# Tuning an antibody Fv against a Mycolicibacterium DNA polymerase

The binder covers a surface made mostly of β-strands, with a few adjoining loop residues, on a DNA-directed DNA polymerase from Mycolicibacterium. Arginine and lysine side chains share this surface with threonines, aliphatic residues and aromatic rings.

Target sequence: MLAKGGGDSEVSSEPWIPRSRSHVVTFAQDLTERAEMDDAIRQLTRQTLDEVVEQGRIVTRVAVTVRTSTFYTRTKIRKLGSPSTDAGLITETALAVFDQFELDRPIRLLGVRLELSMDDVPSAEPVTTHQ

Starting antibody Fv: VH: EVQLQQSGPELVKPGASVKISCKASGYTFTDTDMNWMKQSPEKSLEWIGEINPGTGDTTDNQKFKAKATLTVDKSSSTAYMQLKSLTSEDSAVYYCARRQGDYWGQGTSVTVSS VL: DIVLTQSPASLAVSLGQRATISCRASESFGEDEDNNIQWYQQKPGQPPKVLIYADVFLESGVPARFSGSGSGTDFSLNIHPVEEDDIAMYFCQQADDGGITFGGGTKLEIK

Computed backbone of the complex, before any changes:
Amino acid sequence: MLAKGGGDSEVSSEPWIPRSRSHVVTFAQDLTERAEMDDAIRQLTRQTLDEVVEQGRIVTRVAVTVRTSTFYTRTKIRKLGSPSTDAGLITETALAVFDQFELDRPIRLLGVRLELSMDDVPSAEPVTTHQ
Amino acid sequence: EVQLQQSGPELVKPGASVKISCKASGYTFTDTDMNWMKQSPEKSLEWIGEINPGTGDTTDNQKFKAKATLTVDKSSSTAYMQLKSLTSEDSAVYYCARRQGDYWGQGTSVTVSS
Amino acid sequence: DIVLTQSPASLAVSLGQRATISCRASESFGEDEDNNIQWYQQKPGQPPKVLIYADVFLESGVPARFSGSGSGTDFSLNIHPVEEDDIAMYFCQQADDGGITFGGGTKLEIK
């Protein structure tokens, strides 16, 4: 990244480029039914993916976070075979990651995080620093 | 509301022992682990160990294994940490923290002076 | 054992600017498990307070100007815009079966 002149330029700061997008829900009542958990994962994944696509980004890894009623928190993650924005593939992957959890308690929180390819990131404008 | 109430400050001489208490309320004491942390005067944080309040089992940081002993009293929902053979390097603020640090006690200052 | 290397040790930022604090883990947990990085704020005379859990998620009541990011071994805490109330020490933390590890801390000041 290069700083540019013209009232621009200097620069000790790098442009901030998001490495992931995520959403989380905390349930007013802890979930015990798998179908409700799966529906939450689908909704979180869709919501997160819509933001990724809107920003022209591409998904490389899918992470699911679970917090139990006793506040035990774990995150599991899976790399896609290739970077993708395919909603079906990414949702299937999120559900497959969720399947790896051994759930023995009610669920307080579910989260989905989509990690993004850094190879295709559009250039950010440099930050101008005044001295 | 979760609360972890620690015992008050300690001023002790080298070679002595101190026992810090951490009384838990606002959750079921035996449902999750209790951890203990040391914060030096220069603010660095170190994990001392954890205790399962239901079983009394501990997992200790090797660095503190000879220094600290963790126990619980289930009937009073209180965790304890005993520090022995104190030296000036043990002067610090000590915290109890629920689980992996989602809630912390207020801290107990220990000052070891000759 | 995982070592967390936090940088910078001290950071001075003008009000309204962006502060970025790095936390690097010496190794990842493996292919199908993530480092569960937490971020803490500690104001003078107070215990640490959780800001971010599971790498990226805001703790309840934490302002949206705080955000976490990262994956693998490289994680960051971002504060934008920086406000006067943000003067504090900041720590990253992770936990595994071997215990809990902290970064060395970052002091945030307003210049």
């Amino acid at each position: 990244m290069l700083a540019k002149g013209g009232g621009d330029s200097e620069v000790s700061s790098e442009p901030w480029i998001p490495r992931s997008r995520s959403h989380v829900v905390t349930f007013a009542q802890d979930l015990t039914e798998r179908a409700e958990m799966d529906d939450a994962i689908r909704q979180l994944t869709r919501q997160t993916l819509d933001e990724v696509v809107e920003q022209g980004r591409i998904v490389t890894r899918v992470a699911v976070t679970v917090r139990t009623s006793t506040f035990y928190t774990r995150t599991k993650i899976r790399k896609l075979g290739s970077p993708s924005t395919d909603a079906g593939l990414i949702t299937e992957t999120a559900l497959a990651v969720f399947d790896q959890f051994e759930l023995d308690r009610p669920i307080r929180l579910l989260g989905v995080r989509l990690e993004l390819s850094m190879d295709d990131v559009p250039s950010a404008e440099p930050v101008t620093t005044h001295q | 509301e979760v609360q972890l109430q620690q015992s008050g400050p300690e001023l002790v001489k080298p070679g002595a022992s101190v026992k810090i208490s951490c009384k838990a309320s606002g959750y079921t004491f035996t449902d999750t682990d209790m951890n203990w942390m040391k914060q030096s005067p220069e603010k660095s944080l170190e994990w001392i160990g954890e205790i399962n309040p239901g079983t009394g089992d501990t997992t200790d940081n090797q660095k503190f294994k000879a220094k600290a002993t963790l126990t619980v009293d289930k009937s009073s929902s209180t965790a304890y940490m005993q520090l022995k053979s104190l030296t000036s390097e043990d002067s610090a603020v000590y915290y109890c923290a629920r689980r992996q640090g989602d809630y912390w006690g207020q801290g107990t200052s220990v000052t070891v002076s000759s | 054992d995982i070592v967390l290397t936090q940088s910078p040790a001290s950071l001075a930022v003008s009000l309204g600017q962006r502060a970025t604090i790095s936390c690097r883990a010496s190794e990842s947990f493996g292919e199908d498990e993530d480092n569960n990085i937490q971020w803490y704020q500690q104001k003078p005379g107070q215990p640490p307070k959780v800001l971010i859990y599971a790498d990226v998620f805001l703790e309840s009541g934490v302002p949206a100007r705080f955000s976490g990011s990262g994956s693998g071994t490289d994680f960051s805490l971002n504060i934008h815009p920086v406000e006067e109330d943000d003067i504090a020490m900041y720590f990253c933390q992770q936990a595994d079966d071997g215990g809990i590890t902290f970064g060395g801390g970052t002091k945030l000041e307003i210049k």

Binder residues are marked HC (heavy chain) or LC (light chain), and unmarked residues belong to the target. Numbering runs sequentially along each chain rather than following an antibody scheme. All structures here are computed, so every effect on binding is a prediction rather than a measurement. Each variant is built on, and compared with, the best design so far, called the parent sequence.

## 1. HC R99N

HC R99N is predicted to leave binding about the same, and is not kept. In CDR-H3, HC Arg99 rests against Tyr72, whereas the shorter asparagine only grazes Thr70, Phe71 and Tyr72. The binder also moves, giving LC Asp32 a salt bridge to Arg78 and bringing LC Ala54 against Thr65, which may offset the loss.

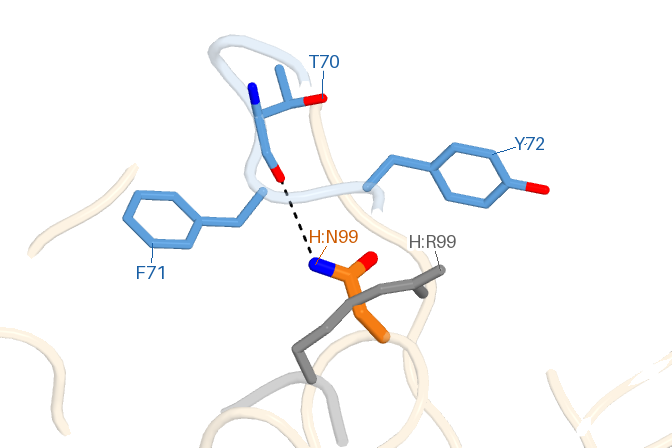
HC R99N beside Thr70, Phe71 and Tyr72, with the old side chain in gray, the new one in orange and target residues in blue. The close-ups each come from a single predicted structure, whose polar contacts are dashed; the description keeps to bonds found in a majority of the models.

## 2. HC D31L/D102Q and LC N36L/F57W

Combining HC D31L/D102Q with LC N36L/F57W is predicted to impair binding severely. The first three positions make only glancing contacts in the parent sequence, but LC Phe57 in CDR-L2 nestles among Ser22, Val24, Thr65 and Gly111. Tryptophan may be too bulky there, although the variant cannot be placed reliably and no single edit can be blamed.

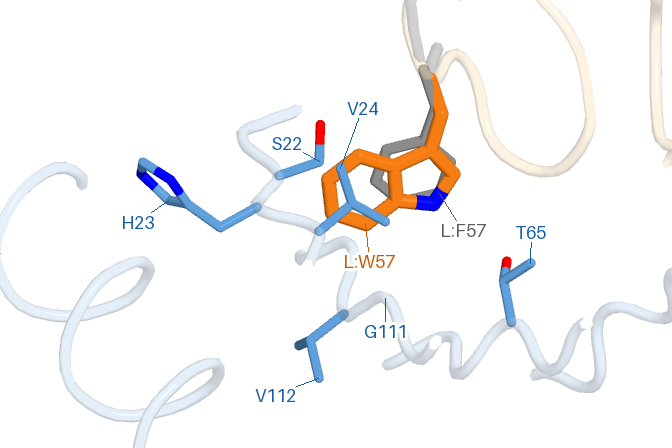
LC F57W, overlaid on the parent sequence's pose, with Ser22, Val24, Thr65 and Gly111.

## 3. LC E31K

The charge reversal LC E31K has little predicted effect on binding. LC Glu31 in CDR-L1 merely brushes Ile77, and lysine finds no lasting partner, suggesting a peripheral position. The binder resettles and LC Ser71 gains a hydrogen bond to Arg61, but the parent sequence stays.

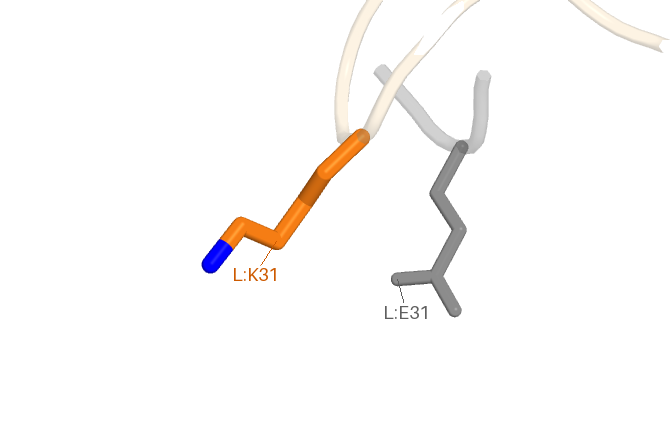
LC E31K, with no target residue near enough to be drawn.

## 4. LC D32I

LC D32I is predicted to impair binding. LC Asp32 forms a backbone-to-backbone hydrogen bond with Ile77, tying CDR-L1 to a target strand, while the variant has no dependable binding geometry. Isoleucine has the same backbone groups, so that contact alone does not explain the result. A hydrophobic side chain may suit the loop less well.

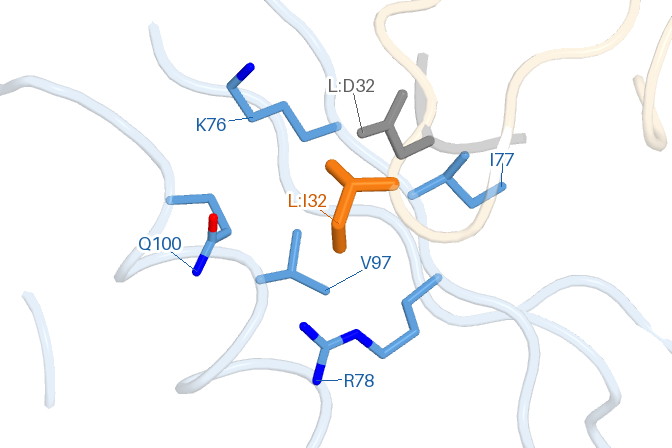
LC D32I near Lys76, Ile77 and Arg78.

## 5. HC R99A and LC D32L/D55N/F57P

HC R99A together with LC D32L/D55N/F57P impairs predicted binding. No clear bound arrangement emerges, and there are several plausible causes. Asparagine lacks the charge with which LC Asp55 pairs with Arg113, and proline removes the LC Phe57 ring while constraining the backbone. The other edits truncate the side chain lying against Tyr72 and make LC position 32 hydrophobic again.

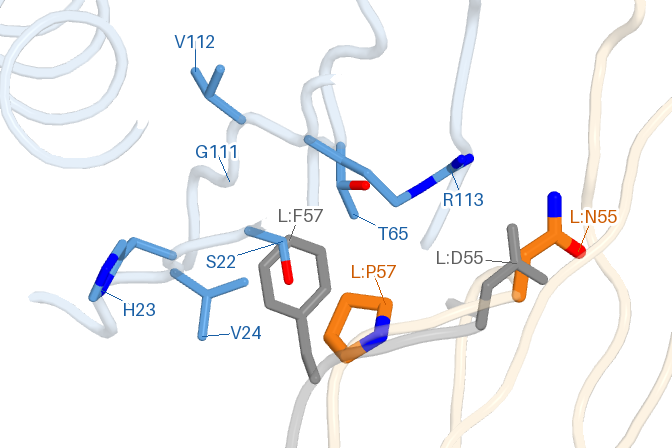
LC D55N/F57P with Ser22, Val24, Thr65, Gly111 and Arg113.

## 6. HC R99E and LC D32F/D34A/Y53G

With HC R99E and LC D32F/D34A/Y53G, binding is predicted to be greatly impaired. Alanine cannot reproduce the salt bridge from LC Asp34 to Arg113, and glycine deletes the framework ring of LC Tyr53 that lies against Arg67 and Leu109. Meanwhile, a charge is reversed beside Tyr72 and bulk is added near Ile77. The variant's placement is uncertain, and these effects cannot be separated.

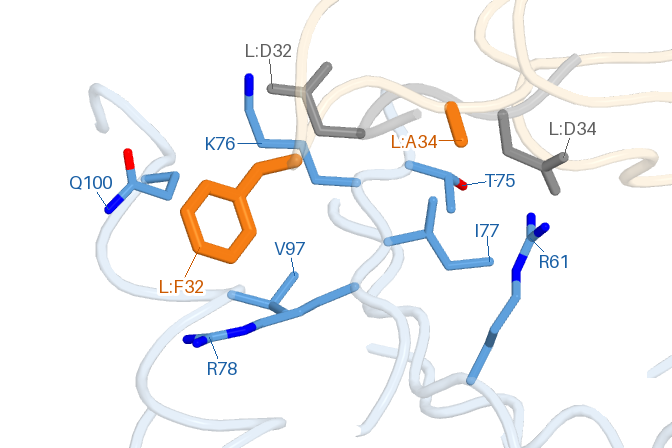
LC D32F/D34A near Arg61, Thr75, Lys76 and Ile77.

## 7. LC F57G

On its own, LC F57G is predicted to impair binding severely. Glycine has no side chain to cover Ser22, Val24, Thr65 and Gly111, and no convincing complex forms. This single edit suggests that the phenyl ring is an anchor, lying across small residues on neighboring strands and shielding them from water.

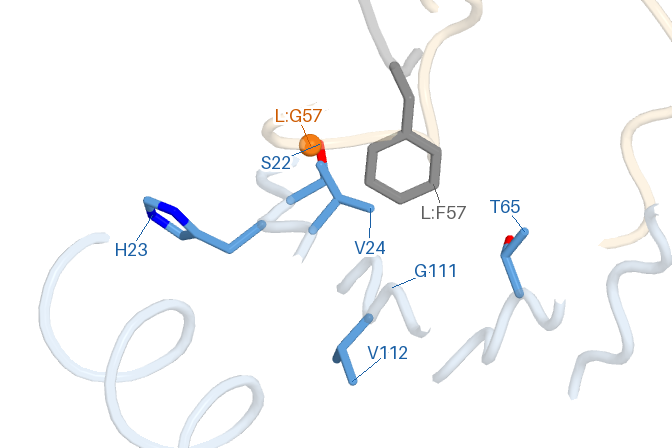
LC F57G, superimposed on the parent sequence's pose, with Ser22, Val24, Thr65 and Gly111.

## 8. LC D34E

LC D34E is predicted to improve binding, and the variant becomes the parent sequence. Like the aspartate, LC Glu34 lies against Thr75 and forms a salt bridge with Arg113, despite the nearby negative charge of Glu115. It also gains a backbone-to-backbone hydrogen bond with Thr75. The extra methylene may let the loop settle against the strand while the carboxylate still reaches its partner. Elsewhere, LC Glu33 now leans on Lys76, and LC Ser71 hydrogen-bonds to Arg61.

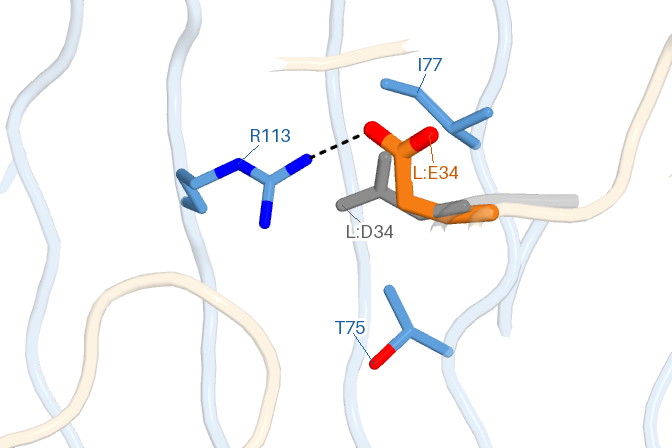
LC D34E with Thr75, Ile77 and Arg113.

## 9. HC D102S and LC D32L/E33N/V56I

A large impairment is predicted for HC D102S with LC D32L/E33N/V56I. In the parent sequence, HC Asp102 contacts Phe71, LC Val56 sits against Arg113, and LC Glu33 forms salt bridges with Arg74 and Lys76. Neutralizing that glutamate could be costly, as could leucine at LC position 32, but the modeled complex is too uncertain to tell.

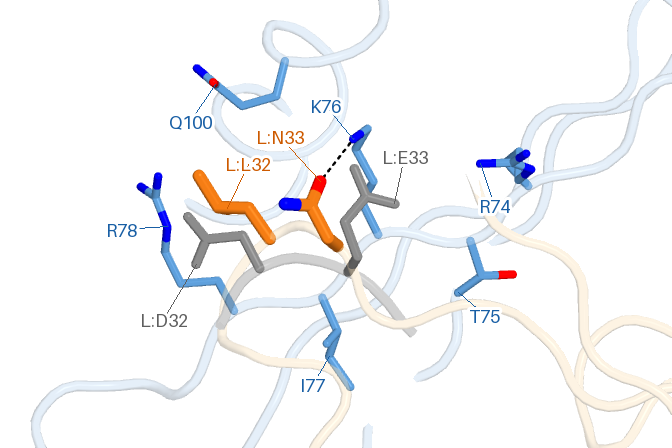
LC D32L/E33N beside Arg74, Thr75, Lys76 and Ile77.

## 10. HC T32I

Predicted binding improves with HC T32I, which is carried forward. In CDR-H1, HC Thr32 only skims Thr70, whereas isoleucine settles against Phe71. Replacing a hydroxyl with more hydrocarbon probably gives this aromatic ring a better nonpolar partner.

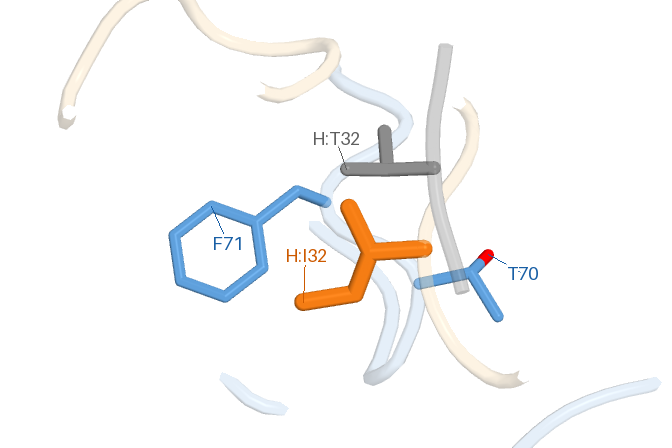
HC T32I beside Thr70 and Phe71.

## 11. LC A95S

LC A95S leaves predicted binding essentially unchanged and is not retained. LC Ala95 in CDR-L3 has no consistent contact with the target, and serine only just reaches Arg74, apparently too lightly to matter.

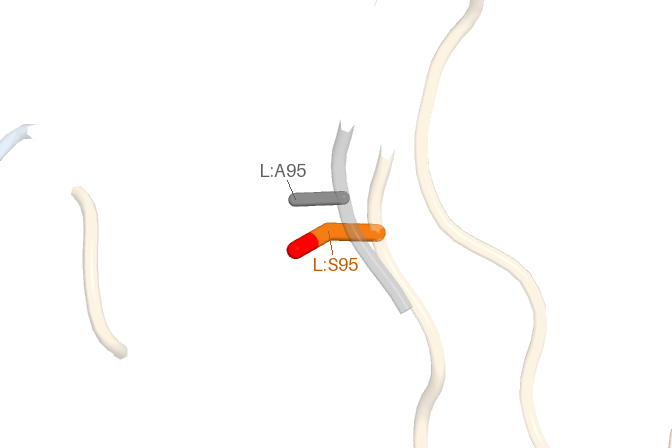
LC A95S, with no target residue close enough to appear.

## 12. HC T55S and LC D32T/E33D/I100Y

HC T55S with LC D32T/E33D/I100Y is predicted to improve binding, and all four edits enter the parent sequence. LC Thr32 preserves the backbone hydrogen bond with Ile77, and LC Asp33 preserves the salt bridge to Lys76. HC position 55 and LC position 100 lack stable target contacts both before and after.

HC Arg99 gains contact with Phe71, but the contacts do not reveal which edit helps. Since threonine is β-branched like isoleucine, the earlier loss at LC position 32 more likely reflects size or hydrophobicity than branching.

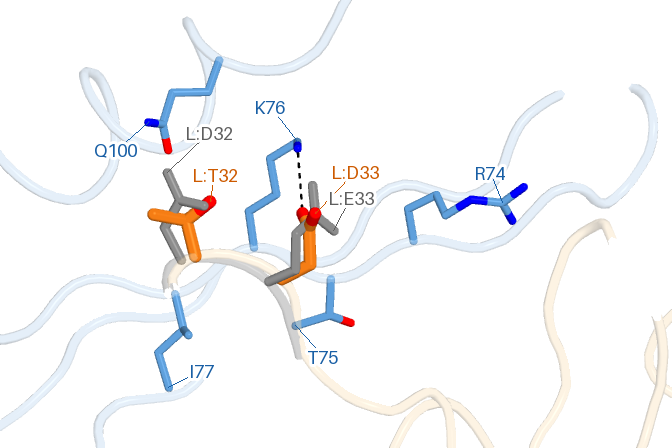
LC D32T/E33D with Arg74, Thr75, Lys76 and Ile77.

## 13. LC N36S

The edit LC N36S is predicted to impair binding. In the current parent sequence, LC Asn36 of CDR-L1 hydrogen-bonds to the backbone of Thr73. Serine keeps only a faint contact there, probably because it is too short to span the gap, even though it is also polar.

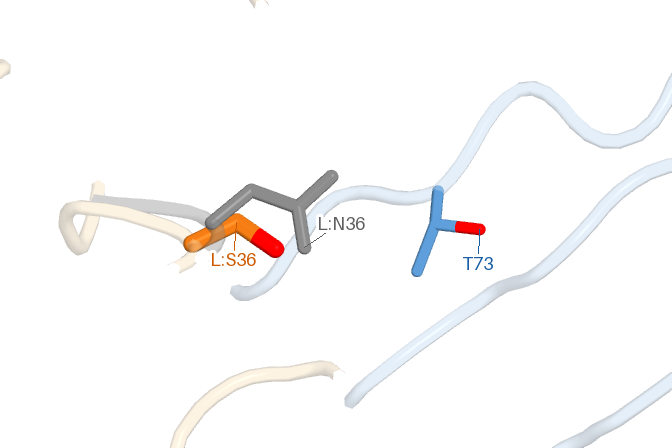
LC N36S beside Thr73.

## 14. HC R99L

HC R99L sharply impairs predicted binding. By now, HC Arg99 lies against Phe71 and Tyr72 and hydrogen-bonds to both Tyr72 and the Thr70 backbone. Leucine retains only the Phe71 contact, and the binder shifts. Asparagine was tolerated in the first variant, perhaps because it is polar, or because arginine had not yet acquired these hydrogen bonds. A position's value can depend on the sequence around it.

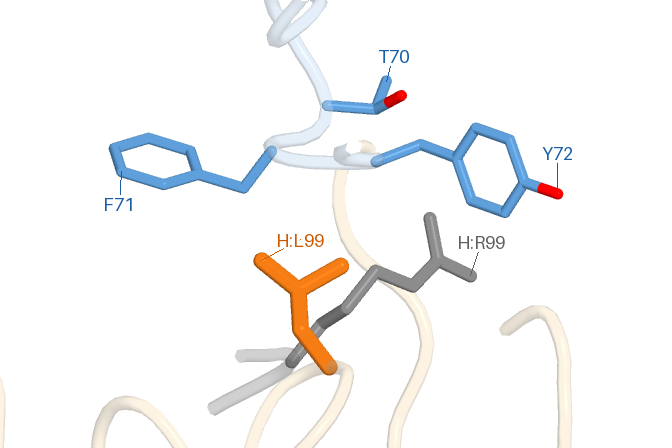
HC R99L with Thr70, Phe71 and Tyr72.

## 15. HC R98L/R99K/D102L and LC N36E

HC R98L/R99K/D102L plus LC N36E is predicted to impair binding greatly. HC Lys99 still meets Tyr72 but lacks arginine's hydrogen bonds and Phe71 contact. HC Leu98 loses a marginal contact with Phe71, while HC Leu102 presses against that ring. LC Glu36 exchanges the bond to Thr73 for contact with Arg74 and Thr75, including hydrogen bonds to the latter.

As the binder moves, LC Glu59 gains a salt bridge to Arg67, but HC Gln100 leaves Phe71 and LC Asp97 loses its salt bridge to Arg74. The new contacts apparently cannot repay those displaced.

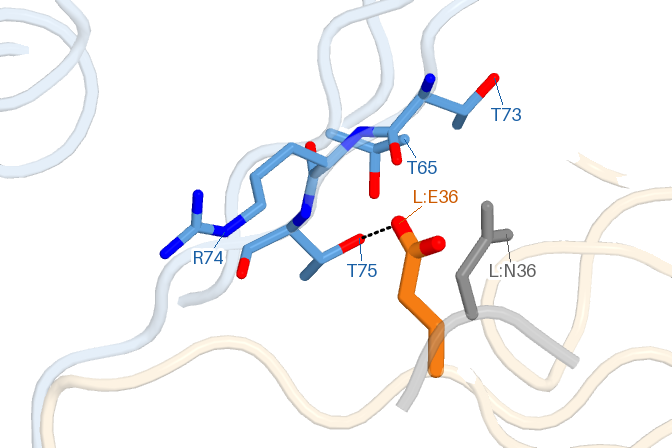
LC N36E with Thr65, Thr73, Arg74 and Thr75.

## 16. HC Q100N and LC Y53F/F57D/D97E

Binding is predicted to be strongly impaired by HC Q100N with LC Y53F/F57D/D97E. LC Asp57 hydrogen-bonds to Ser22 and touches Val24, but gives up the ring's contacts with His23, Thr65 and Gly111. LC Phe53 keeps Leu109 while trading Arg67 for Val24, and LC Glu97 no longer pairs with Arg74.

HC Asn100 replaces packing against Phe71 with hydrogen bonds to its backbone and to Thr73, and LC Ala54 gains a backbone hydrogen bond to Arg113. Losing the LC Phe57 ring is a likely contributor, given the glycine variant, though it is not isolated here.

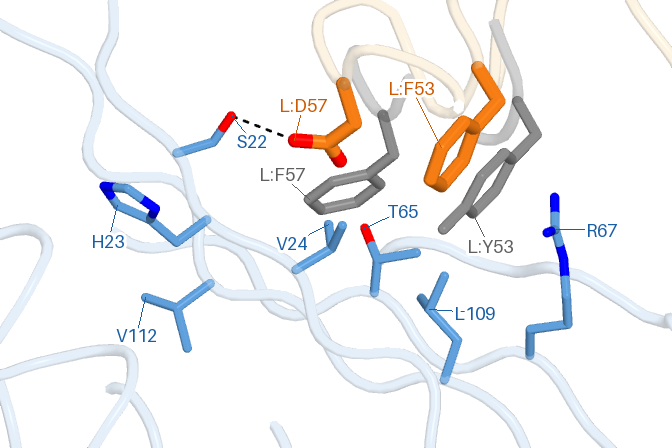
LC Y53F/F57D with Ser22, Val24, Thr65, Arg67 and Leu109.

## The final design and what the target favors

The best design is variant 12, carrying HC T32I/T55S and LC D32T/E33D/D34E/I100Y. It is predicted to bind far better than the starting Fv, with moderate confidence in the modeled interface.

Final sequence: VH: EVQLQQSGPELVKPGASVKISCKASGYTFTDIDMNWMKQSPEKSLEWIGEINPGSGDTTDNQKFKAKATLTVDKSSSTAYMQLKSLTSEDSAVYYCARRQGDYWGQGTSVTVSS VL: DIVLTQSPASLAVSLGQRATISCRASESFGETDENNIQWYQQKPGQPPKVLIYADVFLESGVPARFSGSGSGTDFSLNIHPVEEDDIAMYFCQQADDGGYTFGGGTKLEIK

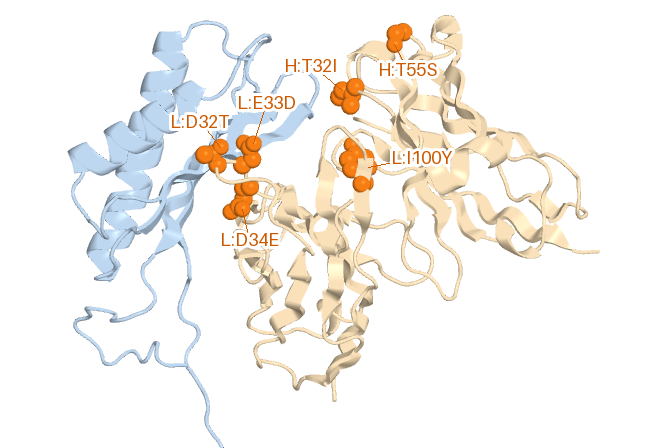
The final complex, with the target in pale blue, the binder in pale orange and side chains that differ from the start as orange spheres.

The predictions favor phenylalanine at LC position 57, covering the patch around Val24 and Thr65. Around Phe71 and Tyr72, they favor a nonpolar isoleucine at HC position 32 and an arginine at HC position 99 that both packs and hydrogen-bonds. Along the strand from Thr73 to Ile77, they favor a CDR-L1 that bonds to the target's backbone, with a small polar residue at LC position 32, glutamate at 34 and asparagine at 36.

Acidic side chains complement the target's positive charges: LC Asp33 meets Lys76, LC Glu34 and LC Asp55 meet Arg113, and LC Asp97 meets Arg74. These pairings were disrupted only alongside other edits, so their individual worth is less certain. The predictions argue against removing the LC Phe57 ring, placing a large hydrophobic residue at LC position 32, shortening LC Asn36, or exchanging the hydrogen bonds of HC Arg99 for nonpolar contact alone.